Mutations in a minibinder against a Micrococcaceae acetyltransferase

The target was an acetyltransferase from Micrococcaceae.

Target sequence: MPADFPEVRRITRDAYLRAGHFAADHPYMSVLEDVEHRAEHAQVWVAEAAGKVVAAVTLTFAGQPYSEIAQDGELEFRMLAVHPAHQGGGVGRAVVGEIVEHARRLRGIGAISITSARFMERAHKLYESLGFRRAPERDWYVPGQDVLLWVFALEV

Starting binder sequence: GKLPADAIGTGMTAKHLLASPEALQFYKLRFRQRALRAAKNGDERRVESRVENYREKIREVEEGSPEIAEEMREYLREVEREAAEELRR

Here is the predicted structure of the unmutated complex.
Amino acid sequence: MPADFPEVRRITRDAYLRAGHFAADHPYMSVLEDVEHRAEHAQVWVAEAAGKVVAAVTLTFAGQPYSEIAQDGELEFRMLAVHPAHQGGGVGRAVVGEIVEHARRLRGIGAISITSARFMERAHKLYESLGFRRAPERDWYVPGQDVLLWVFALEV
Amino acid sequence: GKLPADAIGTGMTAKHLLASPEALQFYKLRFRQRALRAAKNGDERRVESRVENYREKIREVEEGSPEIAEEMREYLREVEREAAEELRR
Repeated sequence: MPADFPEVRRITRDAYLRAGHFAADHPYMSVLEDVEHRAEHAQVWVAEAAGKVVAAVTLTFAGQPYSEIAQDGELEFRMLAVHPAHQGGGVGRAVVGEIVEHARRLRGIGAISITSARFMERAHKLYESLGFRRAPERDWYVPGQDVLLWVFALEV
Repeated sequence: GKLPADAIGTGMTAKHLLASPEALQFYKLRFRQRALRAAKNGDERRVESRVENYREKIREVEEGSPEIAEEMREYLREVEREAAEELRR
């Protein structure tokens, strides 16, 4: 909801900056922070605890503006961010679990796909614990850099 | 090195591309990657889809900068030649 956008923006920025992978002035940070555009062209989900937003994620599908890797018949999620104070408490797993159940109810969707940086080992273990598997043939490099991004997929 | 990022590259609007040479370069390179991967897989329909999405972005950029739109069109012609060659393999 629009009232949540400031918190979504803050949590997303904090999660990506604390991971140490973007400079604060990197141009893609403005894309990550443009929650209004994202909500107009994708589905933005939030998780709340005690009335406060503690996590956010963006759902999208093949052919939509925010889809990076989705093939036909896939739900893709991106920009999963959990408030630092709630990391390790199962919030991320609960969010991804809800995405999985959601995808199972959608017509025409037979899989979920995601991209993750190789160093995000806790995220990889989370995905694997929910049945996601590596799809190495779908991996891709950050353009212009020697940084390989891993793709995970789950059939639903 | 400053762009080791989870699943970024799409979601860039014409505003982002007009405001940042780095964003424009990233967008062009990612388009090329996706088009050529589709071509290498023999997926002509997906190549056409990638090209059409890129053309739509050119149209959105044109109002703000005909110069940037022309740069994007030149790049598109190069990528189309590369994709056609890959599809012939």

All structures here were computed rather than measured, so every effect on binding is a prediction.

The first mutant carried Q33V, and computed binding went down. Q33, in the binder's second helix, had hydrogen-bonded to the backbone of target Y141 and rested against P143. The mutant could not be placed reliably on the target. Valine is shorter and has no amide, so a lost hydrogen bond was a plausible cause.

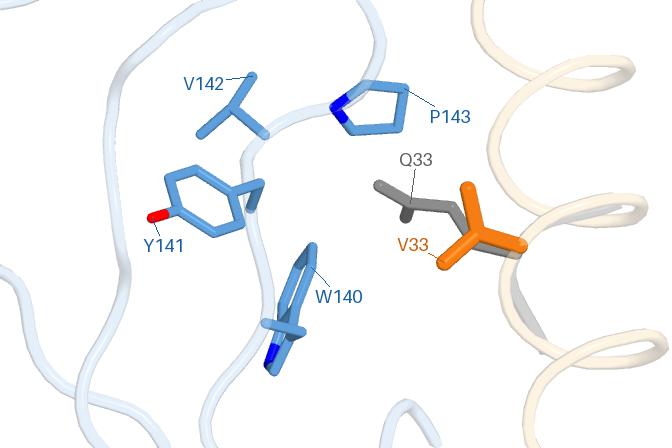
Q33V laid onto the parent's pose near target Y141 and P143, with the old side chain gray, the new one orange and target residues blue. The close-ups each come from a single predicted structure, whose polar contacts are dashed; only those that persist from model to model count as bonds in the text.

The double mutant D6A/R46E came out behind in the prediction. Binder D6, in the loop before the first helix, had only grazed target Y16 and T115, while R46, in the third helix, lay at the edge of target A70, Q71 and D72. No dependable complex emerged. A glutamate near D72 might have been repelled, but the effects of the two mutations could not be separated.

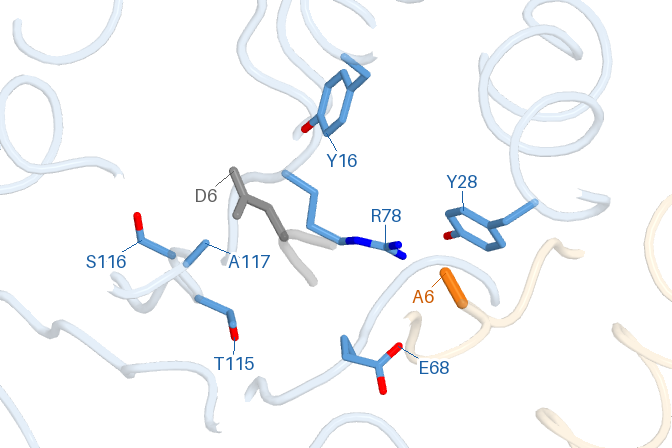
D6A overlaid on the parent's pose, with target Y16, T115 and S116.

A5R/H16N was predicted to impair binding. Binder A5, in the loop, had brushed target L149, and H16, in the first helix, had leaned on V31 of a target helix. The mutant's placement was uncertain, leaving open whether the bulky arginine, the missing histidine ring or both were responsible.

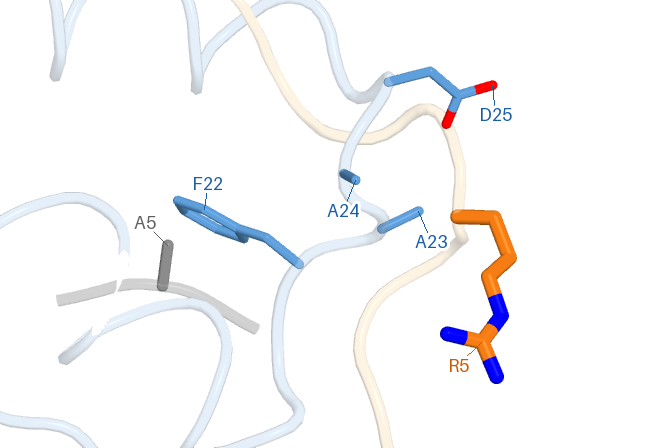
A5R superimposed on the parent's pose, beside target F22, A23, A24 and D25.

G11I underperformed in silico. This binder loop glycine had made only glancing contact with target V31, H37, P65 and Y66, and the mutant had no well-defined binding mode. A branched side chain may have lacked room there, or disfavored a backbone conformation that glycine adopts easily.

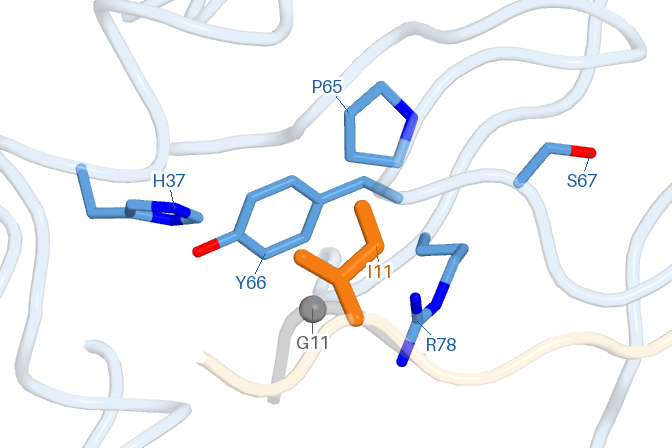
G11I laid onto the parent's pose among target H37, P65 and Y66.

With R37N, computed binding fell. From the second helix, binder R37 had lain against target R138 and hydrogen-bonded to the backbone of R138 and D139. The mutant gave no trustworthy pose, but asparagine probably lacked the reach or the positive charge suited to this stretch, which includes the acidic E137 and D139.

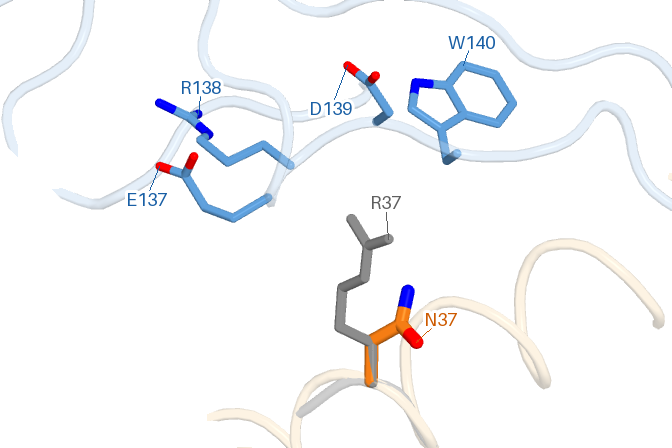
R37N overlaid on the parent's pose, facing target E137, R138 and D139.

A23L came out ahead in the prediction. The alanine, in the binder's second helix, had scarcely reached target P27, whereas leucine settled against both P27 and Y28. The larger aliphatic side chain presumably buried more of the proline and tyrosine rings on this target helix. This mutant became the parent sequence.

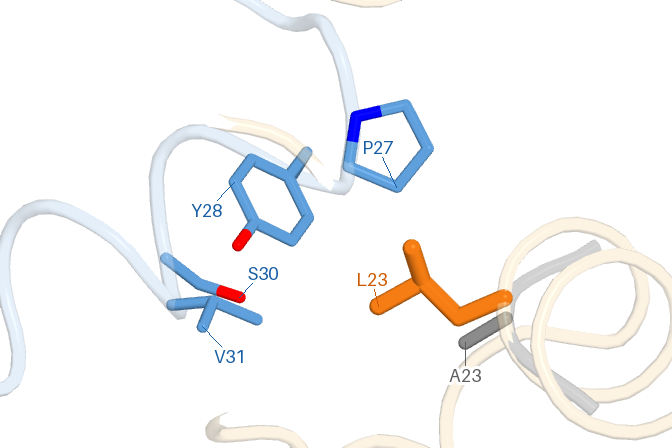
A23L beside target P27, Y28 and V31.

On that background, Q33Y was predicted to diminish binding sharply. The binder's glutamine had retained its hydrogen bond to the backbone of target Y141, and with tyrosine no reliable pose was found. Tyrosine can donate a hydrogen bond too, but its large, rigid ring would probably put the donor in a different place.

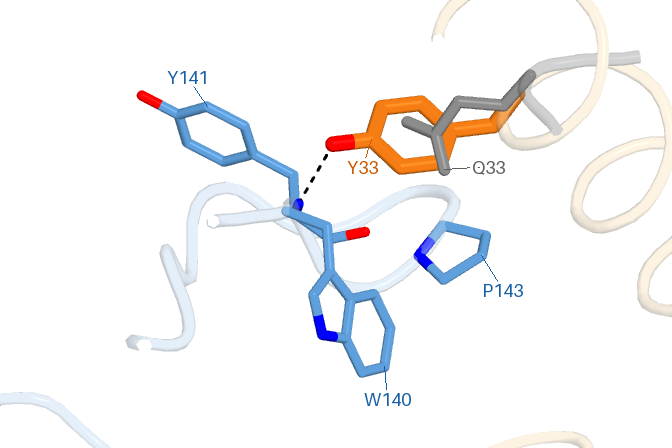
Q33Y with target W140, Y141 and P143.

Q33I fell far behind the parent sequence in the prediction. It removed the same amide from beside target Y141 and again left the complex ill-defined. Taken with valine and tyrosine, this suggested that the site favored a slender, flexible side chain able to bond to the target backbone, and that hydrophobic bulk was no substitute.

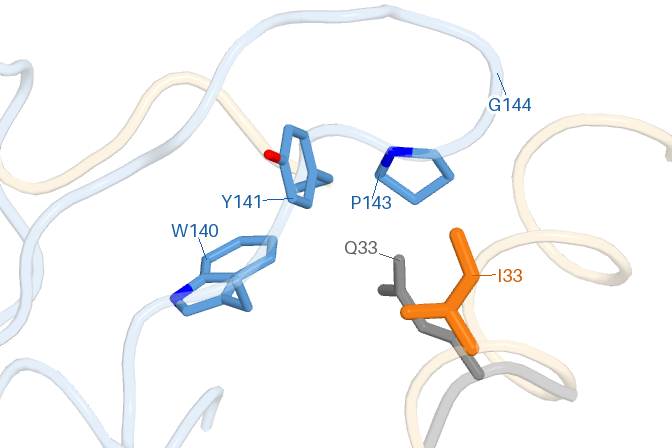
Q33I near target Y141, P143 and G144.

With T10L, computed binding went down. In the binder loop, T10 had used its backbone to hydrogen-bond to target Y28, E68 and R78, and its hydroxyl to bond to R78 and the Y66 backbone, while nestling against Y66, S67 and E68. Leucine only skimmed target P65, Y66, E68 and R78. A larger residue without a hydroxyl apparently fitted this polar site poorly.

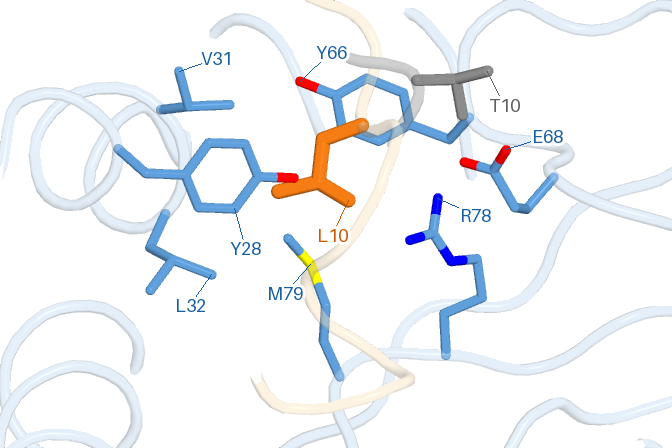
T10L among target Y28, Y66, E68 and R78.

H16F was predicted to impair binding severely. The histidine, in the binder's first helix, had lain against target S30, V31 and D34, and the mutant could not be positioned with any certainty. Phenylalanine keeps a flat ring but lacks histidine's nitrogens, which probably made it a poor neighbor for the serine and aspartate.

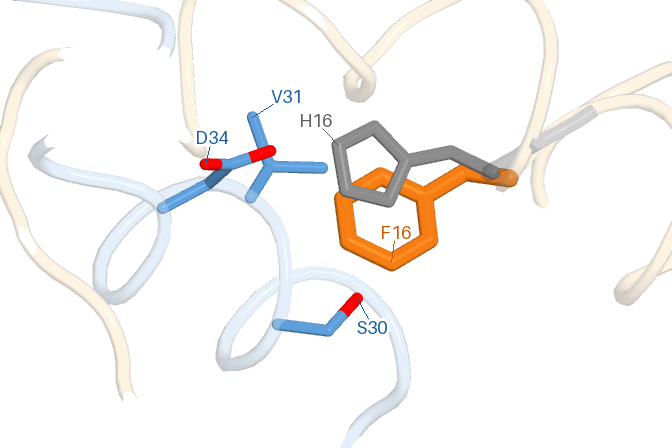
H16F overlaid on the parent's pose, beside target S30, V31 and D34.

The T10G/L29E mutant underperformed the parent sequence in silico. Glycine kept the backbone hydrogen bonds to target Y28 and E68 but gave up threonine's packing and its bonds to Y66 and R78. In the second helix, E29 touched target P143 as leucine had, and added a hydrogen bond to the G144 backbone. Binder G11 also gained a backbone bond with target P65, and binder R30 came against target E68. The losses at position 10 may have outweighed these gains, although neither mutation was tested alone.

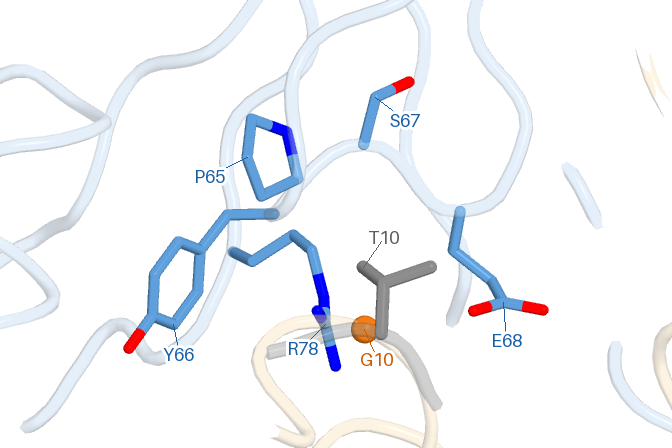
T10G with target Y66, S67, E68 and R78.

T13S was predicted to boost binding greatly. Both threonine and serine, just before the binder's first helix, sat against target H37, so the local contact did not explain the result. Elsewhere, the binder's I8 backbone gained a hydrogen bond to target R78, M12 met target V31, and K15 formed a salt bridge with target D34. Binder T10 lost its backbone bond to target Y28 and its hold on Y66. Removing a methyl group may have let the loop reseat itself. T13S joined A23L in the parent sequence.

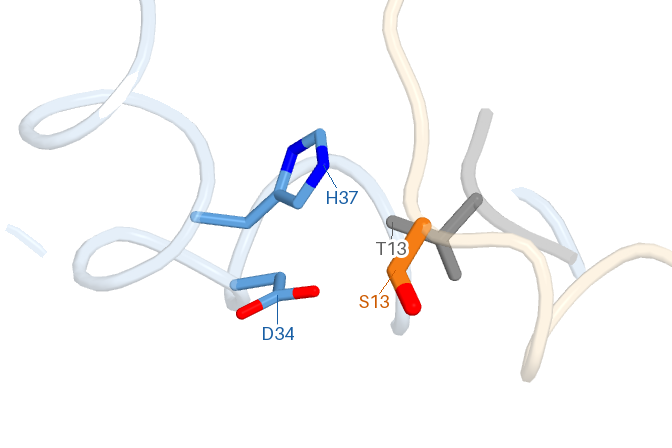
T13S next to target D34 and H37.

R37K left computed binding essentially unchanged. The binder arginine's hydrogen bonds to the backbone of target R138 and D139 gave way to faint contact with E137 and R138, while binder K2 and F26 picked up target H21 and V142, respectively. Those bonds thus seemed dispensable here, and length or positive charge may have been what asparagine had lacked. The parent sequence kept arginine.

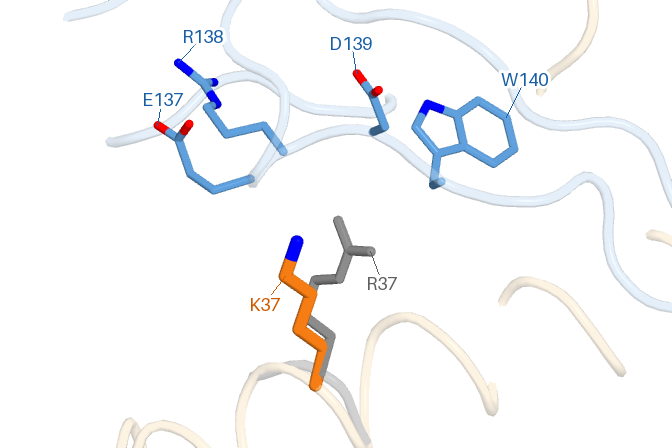
R37K alongside target E137, R138 and D139.

With P4A/T10S, computed binding dropped steeply. In the binder loop, P4 had rested on target H21 and F22, whereas alanine lay against Y16 and bonded to H21 through its backbone. Serine kept threonine's hydrogen bonds to target E68, added others to Y28, R78 and the S67 backbone, and touched Y66. Binder I8 and M12 gained contact with target F22 and Y28, respectively. However, binder D6 parted from target S116, and binder I8 and H16 lost their respective hydrogen bonds to target R78 and S30. Losing proline's rigidity or threonine's branching might have loosened the loop, but the contacts did not account for so large a drop.

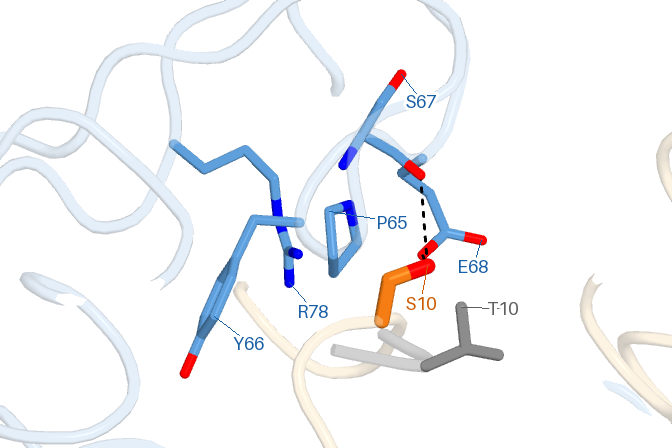
T10S among target Y66, S67, E68 and R78.

I8L/R34K outperformed the parent sequence in silico. In the binder loop, leucine kept isoleucine's contacts with target Y28 and V142 and its backbone bond to R78, and also reached F22. In the second helix, lysine preserved arginine's bond to the target S67 backbone and its packing against E68, but exchanged a bond to the E68 backbone for a salt bridge. Binder L23, Q33 and R46 also came against target V31, P143 and A62, respectively. Fuller hydrophobic packing, the new charge pair or both could have helped, and the two mutations were kept together.

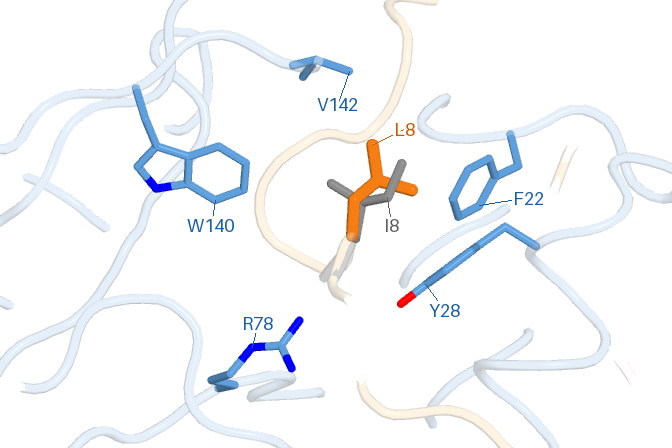
I8L with target F22, Y28, R78 and V142.

This mutant, carrying I8L/T13S/A23L/R34K, was the best overall. It came out far ahead of the starting binder in the prediction, with a confidently modeled interface.

Final binder sequence: GKLPADALGTGMSAKHLLASPELLQFYKLRFRQKALRAAKNGDERRVESRVENYREKIREVEEGSPEIAEEMREYLREVEREAAEELRR

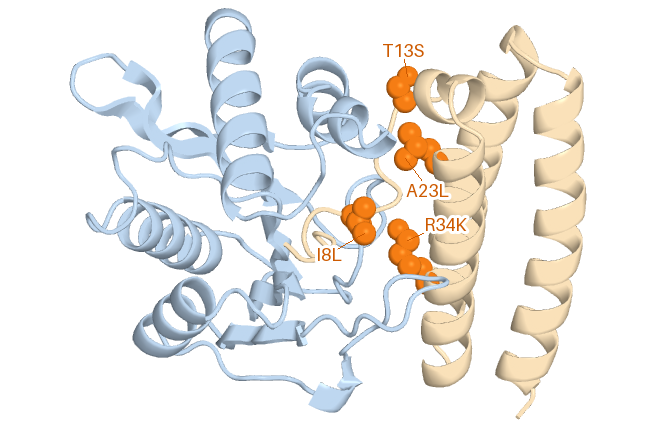
The whole final complex, with the target pale blue, the binder pale orange and the side chains changed by I8L/T13S/A23L/R34K as orange spheres.

The predictions favored an interface carried mainly by the binder's opening loop and first two helices. In the loop, whose backbone bonded to target Y28, Y66, E68 and R78, they favored threonine at 10, glycine at 11 and serine at 13. Hydrophobic binder residues P4, L8 and L23 between them covered target F22, P27, Y28 and V31, while binder F26 and L29 lay on target P143. The preferred polar residues were histidine at 16 for target S30 and D34, glutamine at 33 for the target Y141 backbone, and a long basic side chain at 37, with binder R30 and K34 pairing with target E68. The predictions argued against bulky hydrophobic residues at 10 and 11, phenylalanine at 16, branched or aromatic replacements at 33, and a short neutral side chain at 37.